The target was a head-tail joining protein known from viral metagenome data, and its sequence may be one domain of the full protein: MSEPAVLELELPLERFNMVAAGLQFVIGRPDTEEWLYLLWDKHFDEVLCRCGDMTARVKCVRVFYDDHIKLNKWRIELGKVIATENWGEANPVDIILESTVLG

The binder was a nanobody, a single antibody domain that reaches its target mainly through three loops, CDR1, CDR2 and CDR3. The starting baseline was: QVKLQESGGGLVQPGESLTLSCAVSVRDLRIYAMGWYRQAPGKQREMVASISPYGSILYLDSVKGRFTVSRDNTKNTVKLQMNSLKPEDTAIYYCNAVHQEGETPTFYWGQGTQVTVSS

Here is the predicted structure of the unmutated complex.
């Protein structure tokens, strides 16, 4: 039985929280030879995002190159959150509302 | 400063349709996830629909099949087509932009547009 192909990413805390809450839809990576080699001709089923001891496992929708983006032209498109570890439960709406600066 | 301006709200009868529009004052909409939220009196604001920079869409279960979100990255607009409206859809509808890059997510909100569905 084959194991899922997993792309591992380290994220800053606030961006990790967006992923874990299902509010992050794409992660960008730079157009370097290292990322080309890692991503080209590879299949990923999942993205495993990390921040300290916390993890979020997310479906990988696709990995592609976008010429319209100025930086980080490699795009890792995220889907459904499969599981989290060591992450406190948070309502996605509460994350957005708590992050909003009141005028 | 990112500004969002909603339009298209109003008073309609059950079963009718409305199209909400959101004009977004940004240089490049492609780095934002866009969404529509609503808040009825006495209730928490809830996500109605979201659309990623590349067209992946999520809907609140109770609106699936009735509402359609779309975006136009060249005109910097986002639309919410609301069909088969019900009294429970009555709320202030807000456009939202969520910066998808950088370390700190930044959230921007419009002032809202009222949608009222009554018999």
């Amino acid at each position: 039985m084959s194991e899922p192909a997993v792309l591992e990413l380290e994220l800053p805390l606030e961006r990790f929280n967006m992923v874990a809450a299902g509010l992050q839809f794409v992660i960008g990576r730079p157009d370097t030879e290292e990322w080309l080699y890692l991503l080209w001709d590879k299949h990923f089923d999942e993205v495993l995002c990390r921040c300290g001891d916390m993890t979020a496992r997310v479906k990988c929708v696709r990995v592609f190159y976008d010429d319209h983006i100025k930086l980080n032209k490699w795009r890792i498109e995220l889907g459904k959150v499969i599981a989290t570890e060591n992450w406190g439960e948070a309502n996605p709406v509460d994350i957005i509302l708590e992050s909003t600066v009141l005028g | 400063q990112v500004k969002l301006q909603e339009s298209g709200g109003g008073l309609v009868q059950p079963g009718e349709s409305l199209t909400l529009s959101c004009a977004v004052s940004v240089r490049d909409l492609r780095i934002y996830a866009m969404g529509w939220y609503r808040q009825a009196p006495g209730k928490q604001r809830e996500m109605v629909a979201s659309i990623s920079p590349y067209g992946s869409i999520l809907y609140l279960d109770s609106v699936k099949g009735r509402f359609t979100v779309s975006r136009d990255n060249t005109k910097n607009t986002v639309k919410l087509q609301m069909n088969s409206l019900k009294p429970e859809d009555t709320a202030i509808y807000y456009c939202n932009a969520v910066h998808q890059e950088g370390e700190t997510p930044t959230f921007y909100w419009g002032q809202g547009t009222q949608v009222t569905v009554s018999s």

Residue numbers run sequentially along each chain. Every structure and every verdict below came from computation, and nothing was tested at the bench.

The site posed a mixed chemical problem. The target offered greasy surface at M18, F25, V26, F64, I96 and L97, but charged residues ran through and around it: E14, R15, D66, R75 and E77. A binder had to cover the greasy parts without leaving charges unpaired or setting like charges side by side. In the starting model, CDR2 and CDR3 did most of this work, with help from CDR1 and a few framework residues. Each round tried one or two swaps on the baseline, the best design so far.

## Round 1: Y54K and Q100R

The binder's Y54, in CDR2, packed on the target's V26 and F64 and hydrogen-bonded to D66 and R75. Q100, in CDR3, packed on V26, and hydrogen-bonded to Q24 through its backbone and to the backbone of F25 through its side chain. Y54K and Q100R replaced both with long, positively charged side chains. The pair came out far behind in the prediction, and the baseline stayed. The model no longer placed the binder with confidence, so there were no new contacts to read. One likely factor is that lysine has neither the ring nor the hydroxyl of tyrosine.

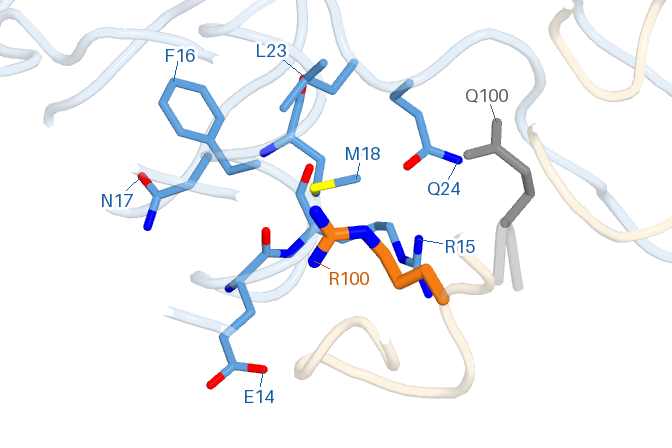
Q100R, with the old side chain in gray, the new one in orange and target residues including R15, L23 and Q24 in blue, is laid onto the earlier design's pose. Only one of the repeated predictions is pictured each time, with dashes for its possible hydrogen bonds; some don't hold up in repeat predictions, and the text doesn't count them.

## Round 2: S50K and S52R

Both serines sat in CDR2 near the target's F25: S52 packed on it, while S50 made only marginal contact. S50K and S52R put two positive charges there. Computed binding went down sharply, and the baseline was kept. Again no reliable placement emerged. A plausible reason is that two bulky, charged side chains suited the greasy ring of F25 poorly, though the round could not say which swap mattered more.

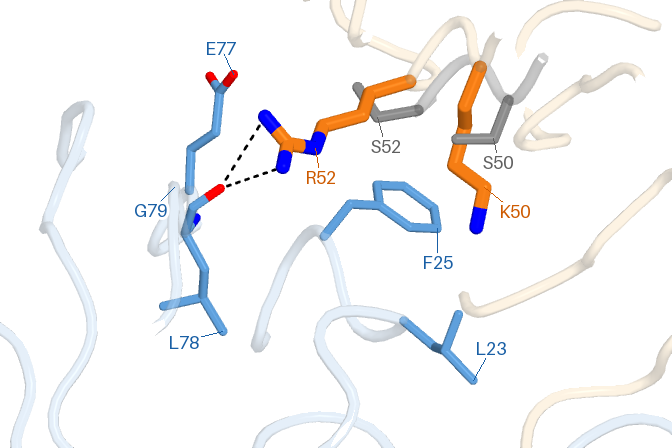
S50K and S52R are shown near the target's L23, F25 and E77.

## Round 3: S56G and E103A

S56, in CDR2, hydrogen-bonded to the target's E77, and E103, in CDR3, packed on P12. S56G removed a side chain, and E103A removed a charge. The modelled interaction held level, so the baseline did not change. G56 had no lasting contact with the target, while A103 still packed on P12. Elsewhere, the binder's P53 now packed on V26 and T104 hydrogen-bonded to E14. Those gains may have offset the lost hydrogen bond.

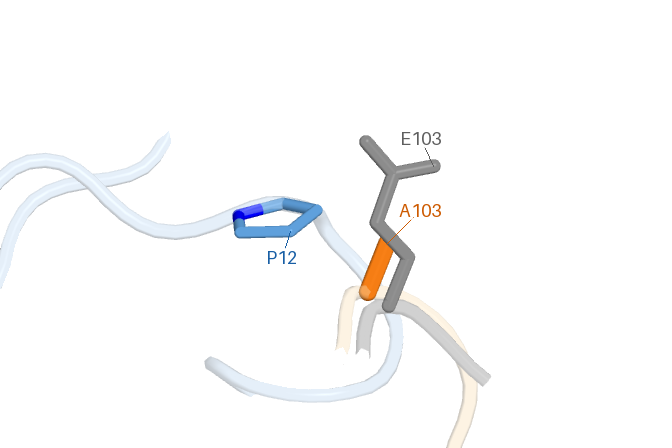
E103A is shown beside the target's P12.

## Round 4: Y54L and L58I

Y54 still packed on the target's V26 and F64 and hydrogen-bonded to D66 and R75. L58, also in CDR2, only grazed F25. Y54L kept a greasy side chain but gave up the ring and hydroxyl, and L58I was a near-neutral change of shape. This pair fell far behind in the prediction and was not carried forward. The model lost its confident placement. The likelier culprit was Y54L, since leucine cannot hydrogen-bond to D66 or R75, but the swaps were not separated.

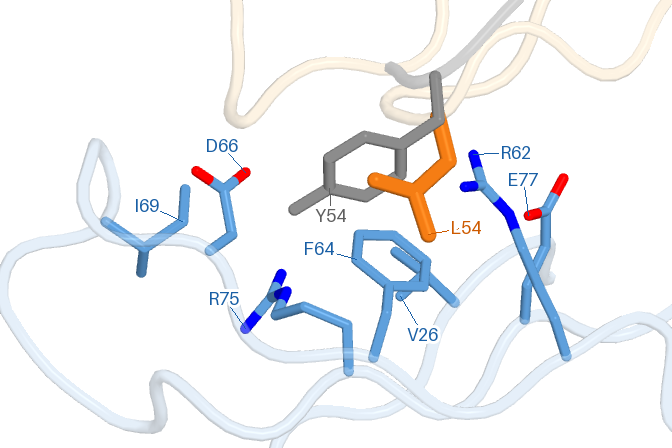
Y54L, laid onto the earlier design's pose, is shown with target residues including V26, F64, D66 and R75.

## Round 5: D28N and E101D

D28, in CDR1, lay at the edge of the target's H68. E101, in CDR3, formed a salt bridge with R75 and a backbone hydrogen bond to R15. D28N removed a negative charge, and E101D kept the charge on a shorter side chain. The design came out ahead in the prediction, and both swaps entered the baseline. N28 now hydrogen-bonded to the backbone of H68, D101 kept both of its predecessor's contacts, and P53 packed on V26. The new N28 bond may have helped, but the two swaps were never tried apart.

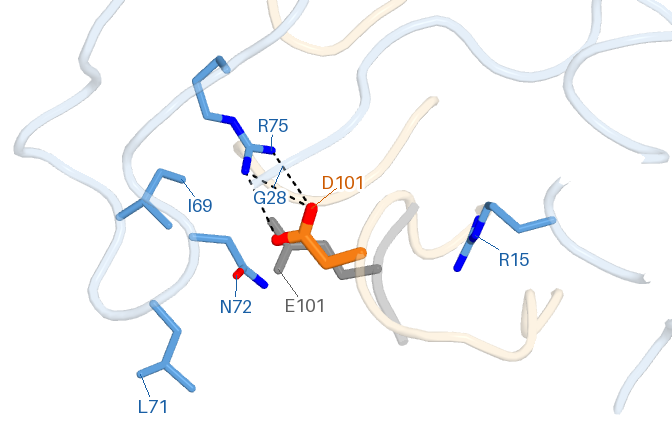
E101D is shown near target residues including R15 and R75.

## Round 6: R30Q and D101Q

In the new baseline, R30 of CDR1 made a salt bridge with the target's D66 and packed on H68 and I69. D101 made a salt bridge with R75 and a backbone hydrogen bond to R15. R30Q and D101Q made both side chains neutral. The modelled interaction became far weaker, and the baseline stood. No dependable pose remained. The simplest inference is that glutamine, having no charge, could not replace either salt bridge; how the loss divided between them was unclear.

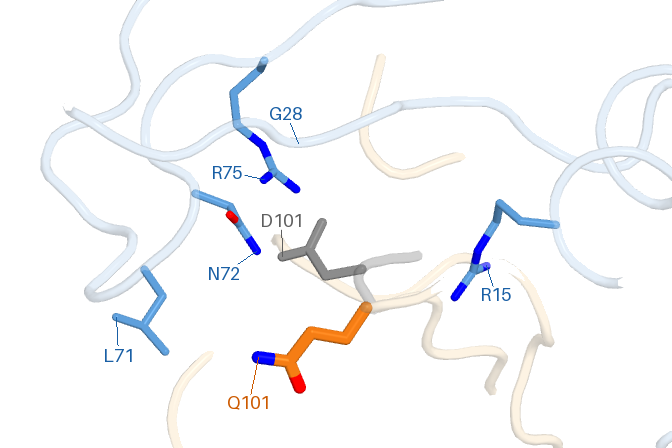
D101Q, laid onto the earlier design's pose, is shown with target residues including R15 and R75.

## Round 7: S52D and T106L

S52 packed on the target's F25, while T106, in CDR3, had no lasting contact. S52D introduced a negative charge, and T106L a larger greasy side chain. Computed binding dropped a long way, leaving the baseline in place. The placement was again uncertain. A charge against the ring of F25 is a reasonable suspect, but T106L could also have contributed.

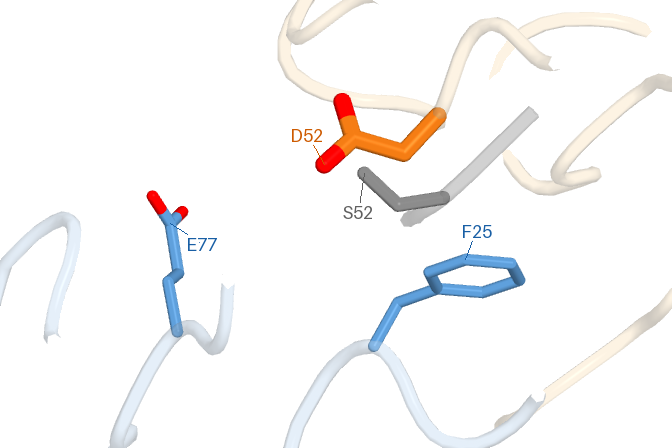
S52D is shown near the target's F25 and E77.

## Round 8: S56A and F107D

S56 hydrogen-bonded to the target's E77, and F107, in CDR3, packed on M18, I96 and S99. S56A removed the hydroxyl, and F107D exchanged a greasy ring for a negative charge. In the prediction this design finished roughly even with the baseline, which was retained. A56 made no steady contact, and D107 touched only S99. The contacts did not explain why so much lost packing cost so little.

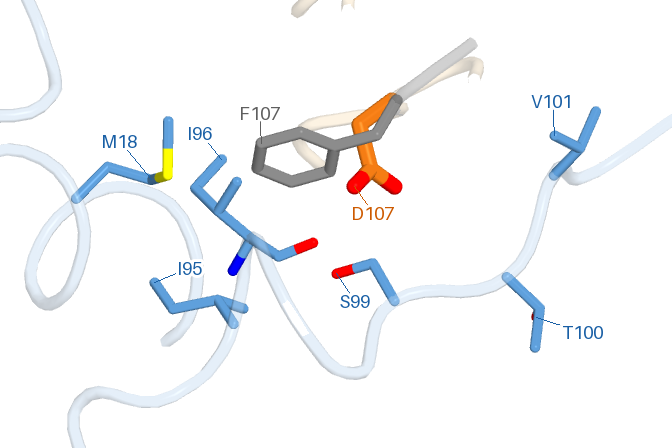
F107D is shown near target residues including M18, I96 and S99.

## Round 9: Y54K and Q100K

Y54 now packed on the target's V26, F64, D66 and R75, with hydrogen bonds to D66 and R75. Q100 hydrogen-bonded to Q24 through both backbone and side chain, and its side chain also reached the backbones of F25 and V26. Y54K and Q100K made both positions positive. The result was far behind in the prediction, and neither swap was kept. The model gave no trustworthy pose. As in the first round, lysine at 54 lacked tyrosine's ring and hydroxyl, which may account for much of the fall.

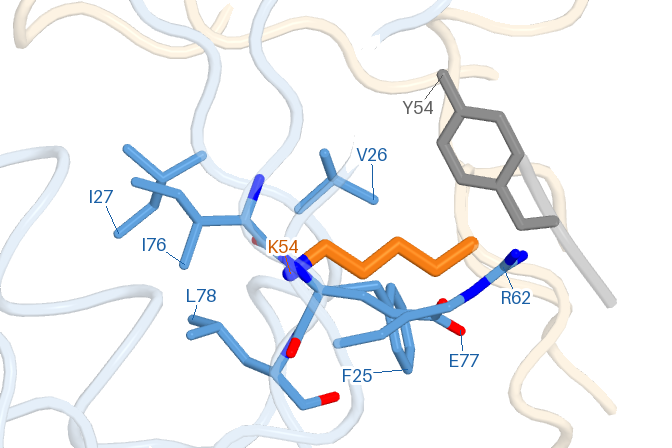
Y54K, laid onto the earlier design's pose, is shown with target residues including V26, R62 and E77.

## Round 10: A33Y and F107W

A33, in CDR1, packed on the target's F25, and F107 packed on M18, I96 and S99. A33Y and F107W both added aromatic bulk. Computed binding went down, and the baseline was unchanged. The whole binder shifted: Y33 still packed on F25, but W107 now met L23 and F25. S52 hydrogen-bonded to E77, L58 packed on G79 and D61 formed a salt bridge with K80, while N28 and R30 lost their contacts with H68 and Y37 lost I96. The added bulk may have forced the move, though which swap did so was not shown.

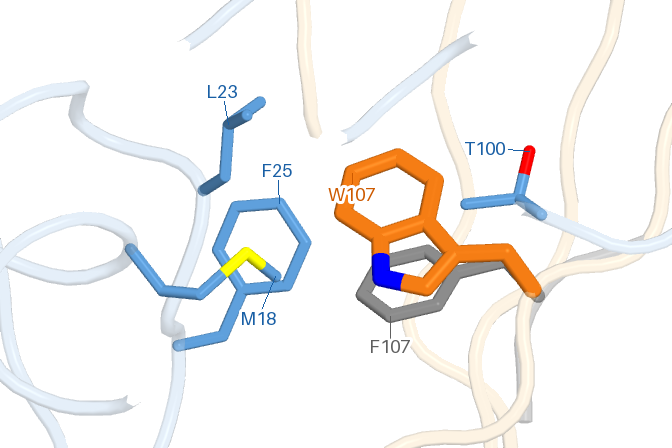
F107W is shown with the old binder laid onto the new pose, near the target's M18, L23, F25 and T100.

## Round 11: Y54F

Y54 kept its packing on the target's V26, F64, D66 and R75 and its hydrogen bonds to D66 and R75. Y54F, made alone, preserved the ring and removed only the hydroxyl. The modelled interaction weakened greatly, and the baseline stayed. Confidence in the pose disappeared. Because nothing else changed, the loss could be traced to the hydroxyl, probably through its hydrogen bonds to D66 and R75.

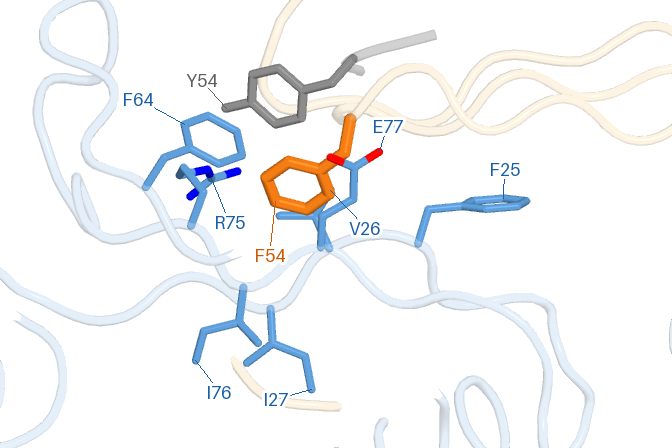
Y54F, laid onto the earlier design's pose, is shown with target residues including V26, F64 and R75.

## Round 12: S50A and F107L

S50 grazed the target's F25, and F107 packed on M18, I96 and S99. S50A made a small side chain less polar, and F107L replaced a ring with a branched greasy chain. The pair came out behind in the prediction and was set aside. A50 now packed on F25, while L107 kept I96 and S99 but lost M18. That lost contact was not a sufficient explanation, since D107 had lost more and still drawn level.

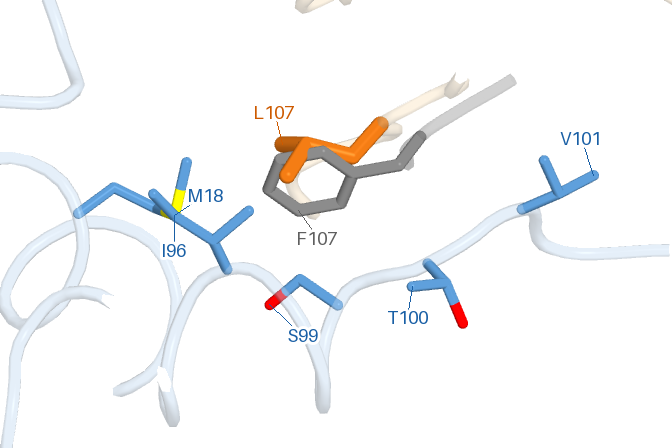
F107L is shown near target residues including M18, I96 and S99.

## Round 13: V98I and F107W

V98, in CDR3, barely reached the target's M18, and F107 packed on M18, I96 and S99. V98I added a little greasy bulk, and F107W was tried again with a different partner. Computed binding went up, and both swaps joined the baseline. I98 packed on M18. W107 packed on M18 and I96, and its side chain hydrogen-bonded to the backbone of I96. Q100 also gained packing on Q24 and a hydrogen bond to the backbone of L23. Tryptophan's ability to combine greasy and polar contact probably helped, but I98 may share the credit.

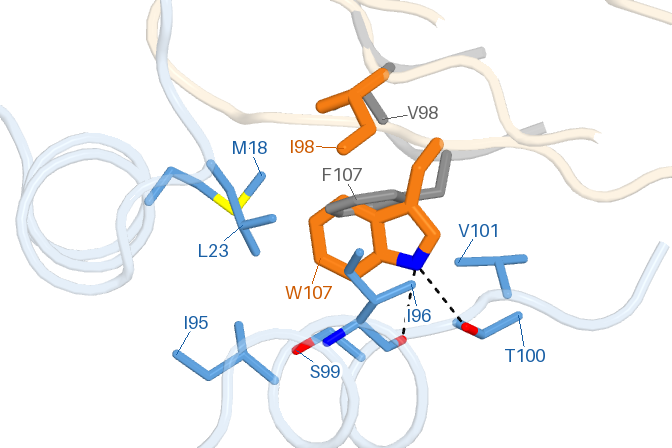
V98I and F107W are shown near target residues including M18, L23 and I96.

## Round 14: T104P

T104, in CDR3, lay only at the margin of the target's E14 and R15. T104P was a single swap to a more rigid residue. The design moved ahead in the prediction, and P104 became part of the baseline. P104 itself touched the target no more than T104 had. Its neighbor E103, however, left P12 and formed a salt bridge with R15, also packing on it. The gain therefore seemed indirect, perhaps coming from this new pairing of opposite charges.

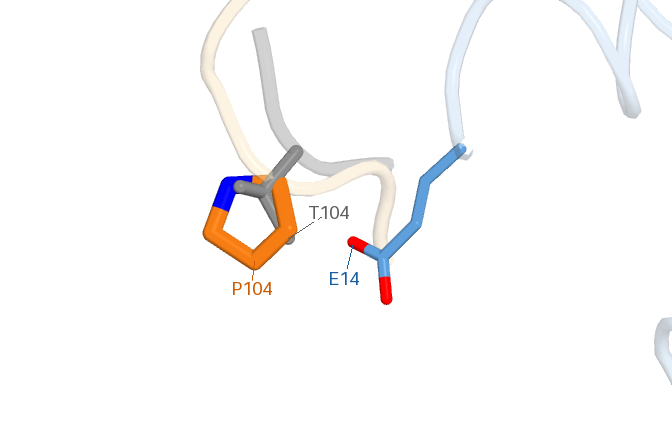
T104P is shown near the target's E14.

## Round 15: W107F

W107 packed on the target's M18 and I96. Its side chain hydrogen-bonded to the backbones of I96 and E98, and its own backbone hydrogen-bonded to T100. W107F, made alone, restored the earlier phenylalanine. The modelled interaction got weaker, so tryptophan stayed. F107 packed on M18, I96 and S99 but made none of those hydrogen bonds. E103 lost its packing on R15 and W109 its bond to the backbone of I96, while Q100 gained a backbone hydrogen bond to R15. Phenylalanine's side chain cannot hydrogen-bond as tryptophan's can, which plausibly explains the drop.

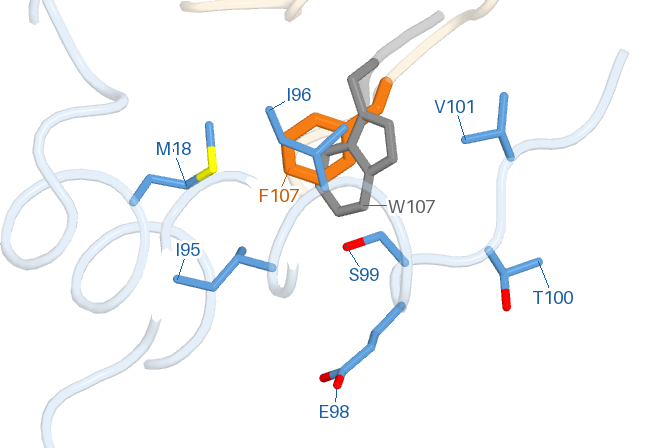
W107F is shown near target residues including M18, I96, E98 and T100.

## Round 16: S52Y and P105H

S52 packed on the target's F25, and P105, in CDR3, packed on E14, R15 and M18. S52Y added a large ring, and P105H a more polar one. Computed binding fell heavily, and the baseline held. Y52 still packed on F25, but H105 kept only E14. W107 gained I95, while I98 lost L23 and E103 lost both its packing and its salt bridge with R15. The missing salt bridge was a likely contributor, though the two swaps could not be told apart.

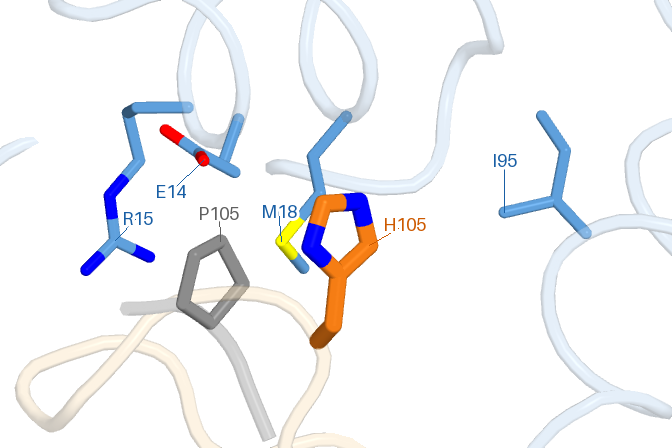
P105H is shown near the target's E14, R15, M18 and I95.

## Round 17: P105E

P105 packed on the target's E14, R15 and M18. P105E, tested alone, placed a negative charge among them. It landed far behind in the prediction, and proline was retained. E105 formed a salt bridge with R15, but E103 lost its own, along with its packing there, and I98 lost L23. M18 was no longer covered by residue 105. The swap apparently traded one salt bridge for another while bringing a negative charge up against E14.

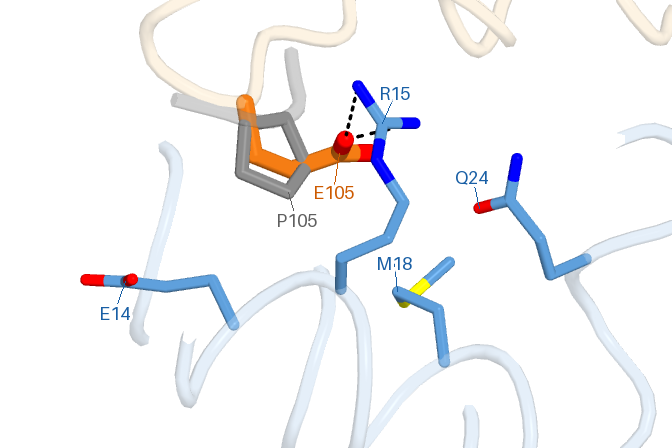
P105E is shown near the target's E14, R15, M18 and Q24.

## Round 18: S56E and D101T

S56 now only skimmed the target's E77, and D101 held its salt bridge with R75. S56E added a negative charge, and D101T removed one. The modelled interaction became much weaker, and neither swap was adopted. E56 sat close to the like-charged E77, and T101 made only marginal contact with R15, G28 and R75. N28 lost the backbone of H68, Q100 lost the backbone of L23, and I98 exchanged I96 for M18. Q44 gained a hydrogen bond to N91. Charge offers a simple reading: one swap set up a repulsion and the other gave up an attraction.

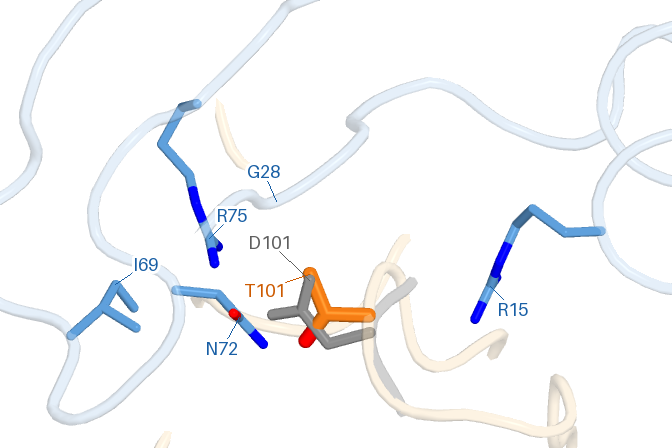
D101T is shown near the target's R15, G28, I69, N72 and R75.

## The final baseline

The best design was the baseline left by T104P. It carried D28N, V98I, E101D, T104P and F107W, and came out far ahead of the start in the prediction: QVKLQESGGGLVQPGESLTLSCAVSVRNLRIYAMGWYRQAPGKQREMVASISPYGSILYLDSVKGRFTVSRDNTKNTVKLQMNSLKPEDTAIYYCNAIHQDGEPPTWYWGQGTQVTVSS

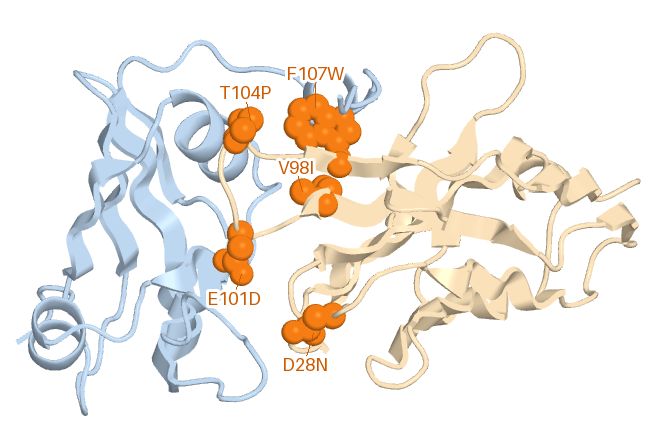
The whole final complex is shown with the target in pale blue, the binder in pale orange and the side chains that differ from the start as orange spheres.

## What this target wanted from a binder

The predictions favored a tyrosine at 54 above all. Its ring covered the target's V26 and F64 while its hydroxyl served D66 and R75, and losing the hydroxyl alone was enough for a large fall. Position 107 favored tryptophan, which covered M18 and I96 and also hydrogen-bonded to the target's backbone. It beat phenylalanine in a direct comparison, but it had come out behind when paired with A33Y.

Charge had to match its surroundings. An acid at 101 suited R75, and both neutral replacements went with large losses, though always beside another swap. R30 faced D66 in the same spirit, but was tested only together with 101. E103 paired with R15 once P104 was in place; before that, alanine at 103 had cost nothing visible.

Proline at 105 was best left alone, since glutamate there fell far behind by itself. Position 52, against F25, favored a small serine: arginine, aspartate and tyrosine all accompanied large losses, each with a partner swap. Position 56 seemed to tolerate glycine or alanine, but a negative charge near E77 looked unwise. Q100 made many contacts, yet its replacements were tried only alongside Y54K, so its own importance remained open. So did the separate contributions of N28, D101 and I98.